Client: The site on this Bacillaceae DUF2922 domain-containing protein mixes charged side chains, hydrophobic patches and exposed backbone. How can an antibody Fv satisfy them all?

Target sequence: MPYHIKVYVIGREQPIYESIRDDGDVNKAAKSIDGALTENKIVSFGVMKEDEVLVRSENVTHVEITETSKS

Starting Fv: VH: QVQLVQSGAEVKKPGASVKLSCKASGYTFTYFYIHWVRQAPGQSLEWLGWINPYKGTTQYSQKFQDRVTITRDTSARTSYMELSSLRSGDTAVYFCARLLSYNKSGALGYWGKGTLVTVSS VL: DIQMTQSPDSLAVSLGERATINCKSSQSIFNEVKGVDALAWYQQKPGQPPKVLIYWVSYRASGVPDRFSASGSGTDFTLTISSLQAADVAVYYCHQSEDDPYTFGQGTKVEIK

Folding the sequences together gives this model.
Amino acid sequence: MPYHIKVYVIGREQPIYESIRDDGDVNKAAKSIDGALTENKIVSFGVMKEDEVLVRSENVTHVEITETSKS
Amino acid sequence: QVQLVQSGAEVKKPGASVKLSCKASGYTFTYFYIHWVRQAPGQSLEWLGWINPYKGTTQYSQKFQDRVTITRDTSARTSYMELSSLRSGDTAVYFCARLLSYNKSGALGYWGKGTLVTVSS
Amino acid sequence: DIQMTQSPDSLAVSLGERATINCKSSQSIFNEVKGVDALAWYQQKPGQPPKVLIYWVSYRASGVPDRFSASGSGTDFTLTISSLQAADVAVYYCHQSEDDPYTFGQGTKVEIK
Repeated sequence: MPYHIKVYVIGREQPIYESIRDDGDVNKAAKSIDGALTENKIVSFGVMKEDEVLVRSENVTHVEITETSKS
Repeated sequence: QVQLVQSGAEVKKPGASVKLSCKASGYTFTYFYIHWVRQAPGQSLEWLGWINPYKGTTQYSQKFQDRVTITRDTSARTSYMELSSLRSGDTAVYFCARLLSYNKSGALGYWGKGTLVTVSS
Repeated sequence: DIQMTQSPDSLAVSLGERATINCKSSQSIFNEVKGVDALAWYQQKPGQPPKVLIYWVSYRASGVPDRFSASGSGTDFTLTISSLQAADVAVYYCHQSEDDPYTFGQGTKVEIK
């Protein structure tokens, strides 16, 4: 299932990170992100536009995970 | 400059235990997982486990889970790996390595020089 | 366990020629947090620890020369040395870091022909 991830932080209206995934398990993605934010002070969301996106876990307000078709 | 300084070579008899150390410097110790990896003579690399130095939590390879213990001392910025019930097949160079990036997933970007452990009767 | 299989086991290449190493994972190594396949390539010379060359499939680590490049998707990955130099004689390993136990390929020895 294609899906879209957006990560939001305190003090910023636009997501600090977003990614479109061509296929995957939305529940697995949610569990993985929750686990990373729970276990680590700083989380790397990988590279977006050639820059690594690092986020302090305490600054994340919410994460949106949206299936991008068939809903 | 990130450095991982490992303890010196060990010679052990079968049935003994060994505890190796890995002292980290040049970065914030609690931000990056430490992995332990070994390499027997002429063989590929074999992962033993990791420690999250922030939480103190660990994960071990199932093959070694009964014999390996990984710990850390945050004030000393040091991780330890203890392997018990040694046998000749445990003869290897034991490396500690730090992730290149944050979180448990990722490439091992910084490596200690390794500690040779020789198990012989 | 995810098995990582490299090919070939050894490779002899003339100076200045291209060396190509393949790596296949037995299952997906996609990491949902980072949005990439969790694959890295290492170079190891005798008596030394491994040195990371490539992470997240295709990103060169700092200080790694441009002649090293890598690509791949799904379960099939490739490391390329575009113009082999004497300093590139080593054993090369692929490595997955998505699922425990984190596993390495068996290695590919690269030699000058």

Consultant: It has to repay the water it displaces with close fit and polar partners. Every structure and outcome here is computed, not measured. HC and LC mark the antibody's heavy and light chains, each numbered sequentially.

Client: What happens with HC N103→S + LC K34→I?

Consultant: The variant is less likely to bind, by the model. In the parent sequence, HC N103 in CDR-H3 hydrogen-bonds to the backbone of target I42 and S44, and LC K34 in CDR-L1 to that of S44. Serine is shorter and isoleucine's side chain cannot hydrogen-bond, but no reliable complex emerges to confirm either explanation.

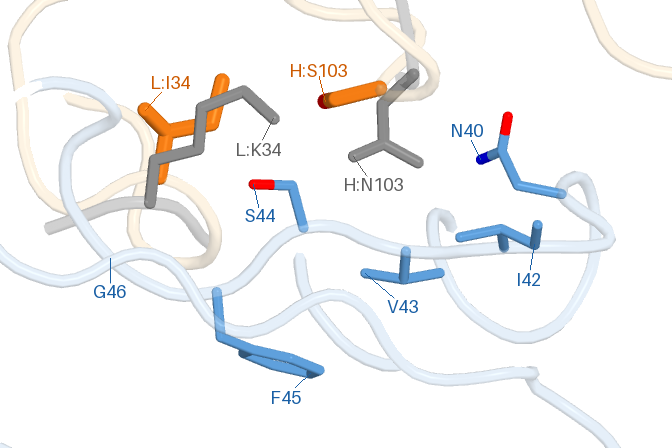
LC K34→I + HC N103→S near target I42, S44 and F45, with old side chains gray, new ones orange and target residues blue. Each close-up shows one of several predicted models, with close polar atoms joined by dashes; a bond that most other predictions lack is treated as absent in the text.

Client: And HC Y102→D + LC E32→K?

Consultant: It comes out behind in the prediction, with its placement uncertain. HC Y102 covers target I42 and L54, a greasy patch that probably suits aspartate poorly. LC E32 pairs with target K28, which lysine would be expected to repel.

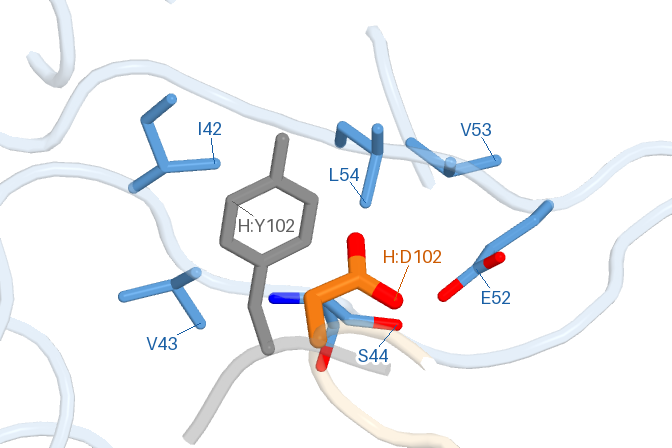
HC Y102→D, overlaid on the parent pose, near target I42 and L54.

Client: What about HC N103→Y + LC V33→L?

Consultant: It is inferior by the score. LC V33 nestles among target S32, I33, A36 and F45, while HC N103 binds strand backbone. Both replacements add bulk, so crowding is plausible, though the new contacts cannot be modelled dependably.

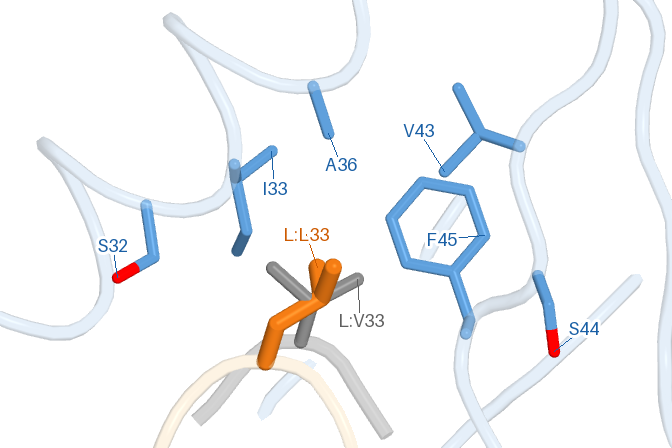
LC V33→L beside target S32, I33, A36 and F45.

Client: Take HC Y31→G + HC Y33→F + HC N52→D + HC T57→D.

Consultant: Binding is predicted to be weaker, and the docking is unresolved. Glycine removes the CDR-H1 ring that lies against target K41 and I42. HC N52 in CDR-H2 bonds to target E39's backbone, and HC Y33 and T57 skim that residue, so two new aspartates may bring unwelcome negative charge.

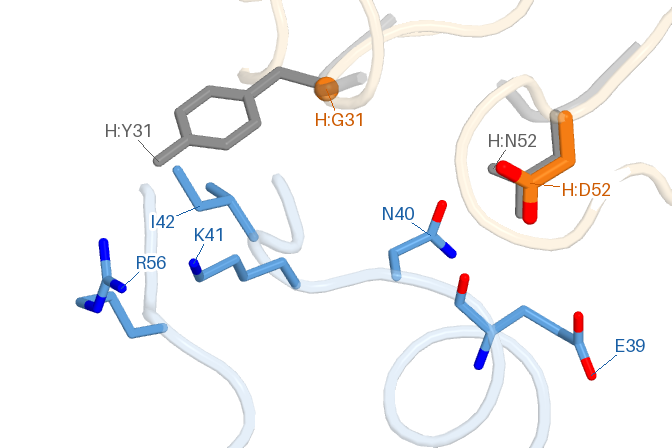
HC Y31→G + HC N52→D, overlaid on the parent pose, near target E39, K41 and I42.

Client: How does HC K55→D + HC S101→R fare?

Consultant: The model finds it less likely to bind and settles on no trustworthy arrangement. HC K55 bonds to target T38's backbone and lies along E39, which could repel aspartate. HC S101 hydrogen-bonds to target S44 and E52, where arginine may not fit.

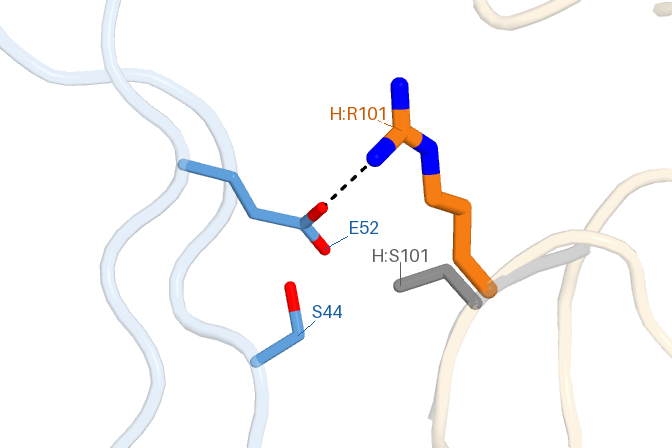
HC S101→R beside target S44 and E52.

Client: And LC E32→Y + LC G35→N?

Consultant: This is predicted to bind much more tightly and becomes the parent sequence. Tyrosine gives up the salt bridge to target K28 but spreads across Y3, G24, D25, K28 and A29, hydrogen-bonding to D25's backbone. LC N35 only brushes the strands around target R21. The ring's broad coverage is the likelier cause, although the two replacements arrive together.

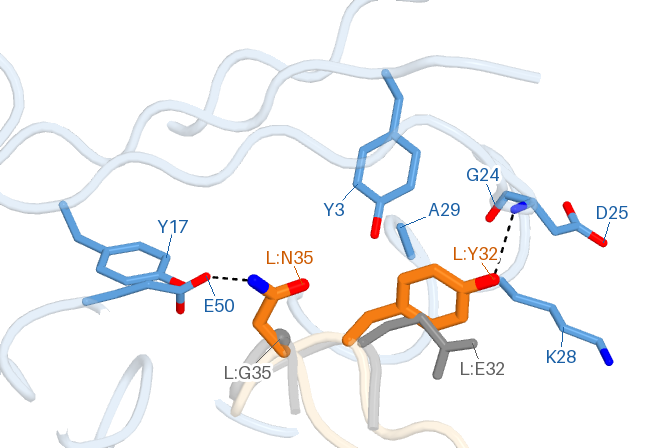
LC E32→Y + LC G35→N near target Y3, Y17, D25 and K28.

Client: What of HC Y54→F + LC Y32→F + LC Y59→L + LC E98→Q?

Consultant: It falls far behind in the prediction. LC F32 keeps target K28 and A29 but loses Y3, G24 and the D25 bond, suggesting that the hydroxyl anchors the ring. In CDR-L2, LC L59 touches target K49 instead of V47. HC F54 still meets target K41, and LC Q98 loses a faint contact with S32. The blame may be shared.

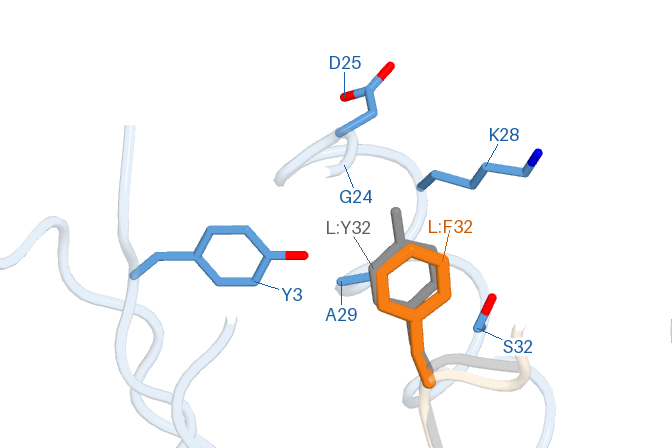
LC Y32→F near target Y3, D25, K28 and A29.

Client: Consider HC Y31→D + LC K34→A.

Consultant: It is more likely to bind, by the model, and both replacements carry forward. HC D31 trades ring contact with target K41 and I42 for a salt bridge to K41. LC A34 surrenders lysine's bonds to target S44, G46 and E52, merely grazing F45 and G46. Perhaps those bonds hardly repay the cost of stripping water from lysine.

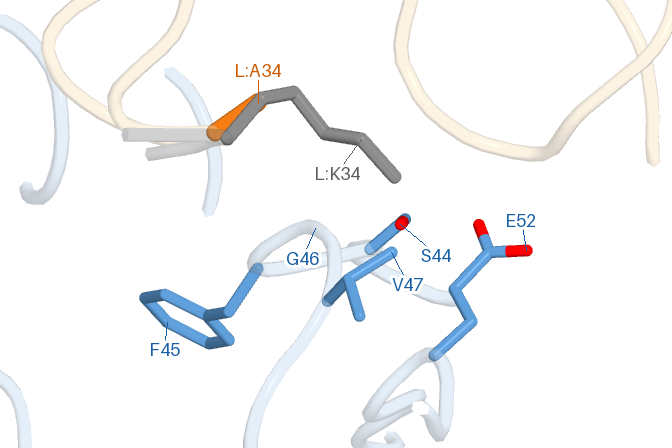
LC K34→A beside target S44, G46 and E52.

Client: And HC Y33→R + HC N103→S?

Consultant: By the score, it is inferior. HC Y33 now rests against target N40 and hydrogen-bonds to it, whereas arginine makes only glancing contact. HC S103 preserves the bond to target S44's backbone, so losing tyrosine seems the likelier cost.

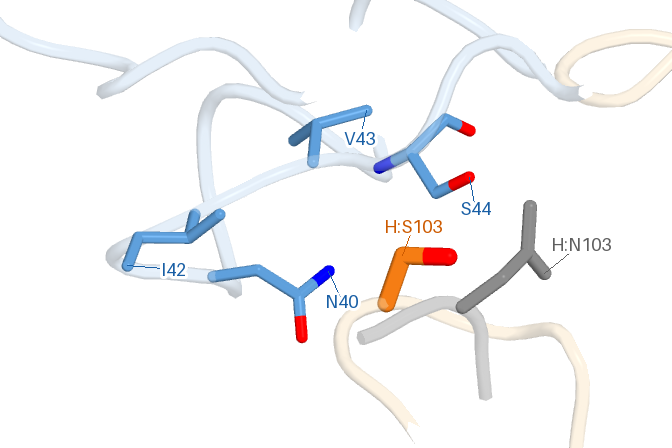
HC N103→S near target V43 and S44.

Client: What follows from HC Y33→S + HC K55→S + HC T57→N + LC V33→M?

Consultant: Predicted binding is much weaker. HC S33 turns from target N40 to E39, and HC N57 takes over the T38 backbone bond that HC S55 drops. LC M33 reaches target V43 but leaves S32. The Fv shifts, and LC Y32 loses target Y3, G24 and its D25 bond, which the new contacts apparently cannot offset.

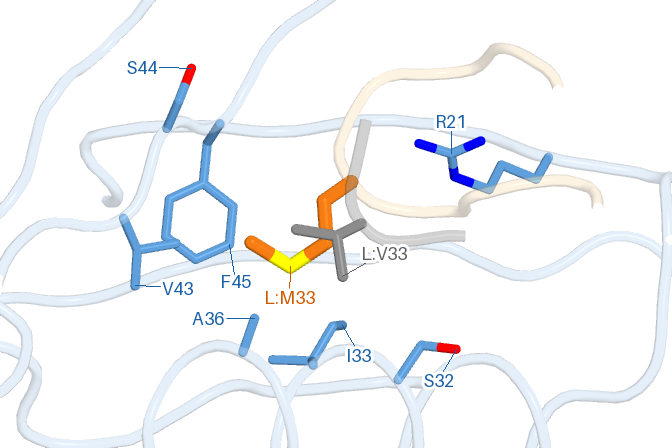
LC V33→M among target I33, A36, V43 and F45.

Client: How about HC T30→D + HC N103→S + LC N31→D + LC W56→S?

Consultant: It comes out ahead in the prediction and becomes the parent sequence. Neither aspartate makes lasting target contact, and HC S103 loses the bond to target S44. LC S56 gives up tryptophan's coverage of target G46, V47 and E52. Meanwhile HC L100 gains target M48, LC V36 gains V47, and LC V33 bonds to G46, backbone to backbone. Removing bulk may let this target loop settle closer, but no single replacement is isolated.

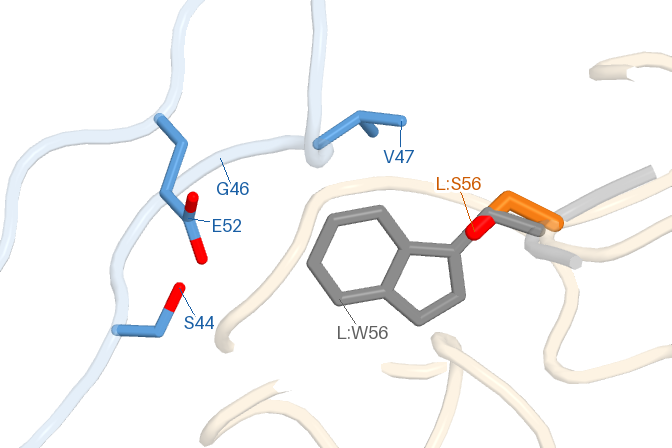
LC W56→S near target G46, V47 and E52.

Client: And HC N52→P + HC Y54→L + LC Y55→V + LC S62→L?

Consultant: The model makes it less likely to bind. Proline loses HC N52's bond to target E39's backbone, and nearby HC K55 lets go of T38. In the framework, LC V55 still touches target M48 but lacks tyrosine's bond to its backbone. HC L54 meets target E39 and K41, while LC L62 makes no lasting contact. The lost backbone bonds probably matter most.

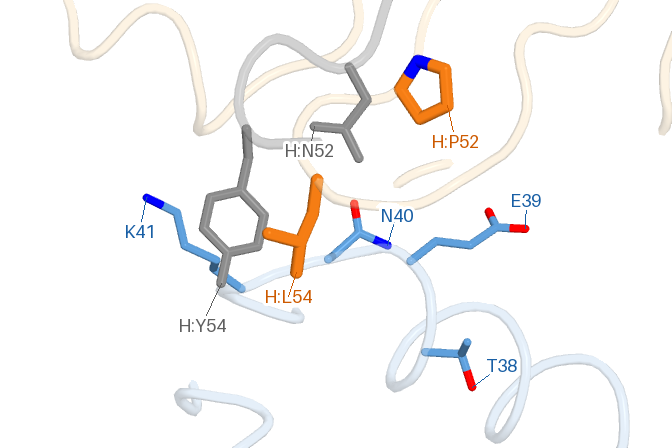
HC Y54→L + HC N52→P near target T38, E39 and K41.

Client: What about HC D31→Y + HC G106→T + LC Y32→E + LC N35→G?

Consultant: It is predicted to bind more weakly. Three replacements restore starting residues. LC E32 regains the target K28 salt bridge but abandons Y3, G24 and D25, LC G35 loosens contact with R21, and HC Y31 forfeits the K41 salt bridge. HC T106 adds contact with target M48, apparently too little to compensate.

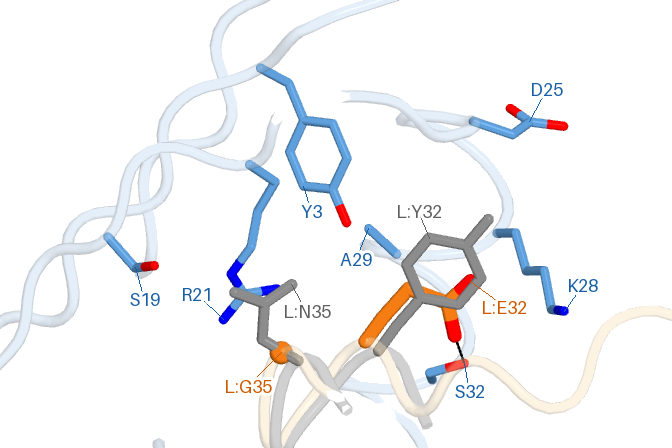
LC Y32→E + LC N35→G near target R21, D25 and K28.

Client: Take HC Y102→A + LC Y32→V + LC Y55→A + LC Y59→P.

Consultant: It is far inferior by the score. HC A102 keeps target I42 but loses L54, and LC V32 retains only A29 and a backbone bond to R21. LC A55 releases target M48, LC P59 releases V47 and E50, and the Fv moves. These smaller side chains seem unable to match the tyrosines' reach and hydrogen bonding.

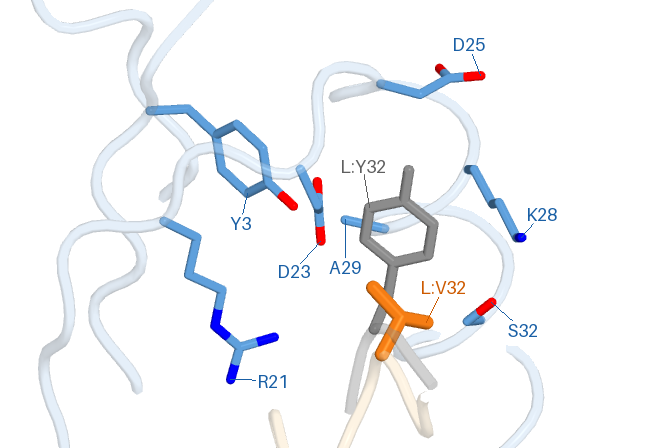
LC Y32→V near target R21, D25 and A29.

Client: And HC N52→R + LC N35→L?

Consultant: It comes out far behind in the prediction. HC R52 keeps the target E39 backbone bond and adds one to N40, while LC L35 extends from target R21 to I5 and Y17. Yet HC D31 loses its salt bridge to target K41, and HC K55 loses T38 and E39. Arginine may disturb its neighbours, though the contacts do not clearly explain so large a drop.

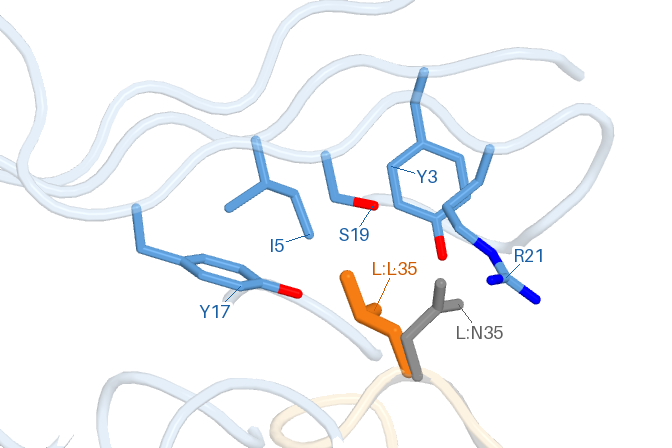
LC N35→L near target I5, Y17 and R21.

Client: Which design is best overall?

Consultant: The one carrying HC T30→D + HC Y31→D + HC N103→S + LC N31→D + LC E32→Y + LC K34→A + LC G35→N + LC W56→S. It is predicted to bind much more tightly than the start, with a confidently modelled interface.

Its sequence: VH: QVQLVQSGAEVKKPGASVKLSCKASGYTFDDFYIHWVRQAPGQSLEWLGWINPYKGTTQYSQKFQDRVTITRDTSARTSYMELSSLRSGDTAVYFCARLLSYSKSGALGYWGKGTLVTVSS VL: DIQMTQSPDSLAVSLGERATINCKSSQSIFDYVANVDALAWYQQKPGQPPKVLIYSVSYRASGVPDRFSASGSGTDFTLTISSLQAADVAVYYCHQSEDDPYTFGQGTKVEIK

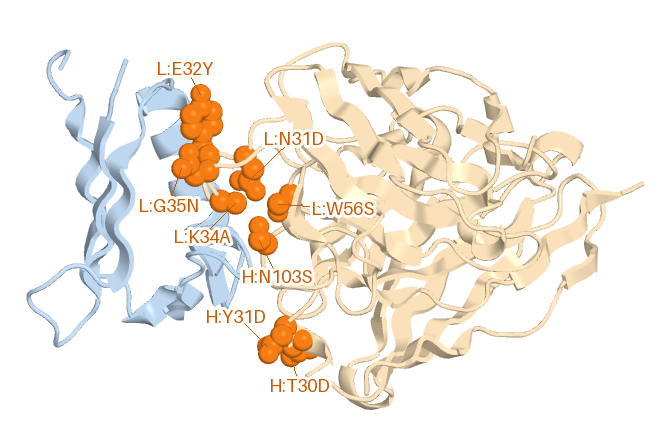
The whole final complex, with the target pale blue, the binder pale orange and side chains differing from the start as orange spheres.

Client: So what does this target want?

Consultant: The predictions favor tyrosines that both cover surface and hydrogen-bond: LC Y32 at target D25 and K28, LC Y55 at M48, LC Y59 at V47 and E50, and HC Y33 at N40. Hydrophobic patches suit HC Y102 over target I42 and L54, and compact LC V33 against I33 and F45. HC N52 and K55 bond to the backbone of target E39 and T38, while acidic HC D31 pairs with K41. Small residues at LC 34 and 56 appear to suit the loop around target G46.

The predictions disfavor shrinking those tyrosines, enlarging LC V33 or HC N52, and placing acids near target E39 or on the I42 patch. Since every variant combines replacements, each preference remains an inference.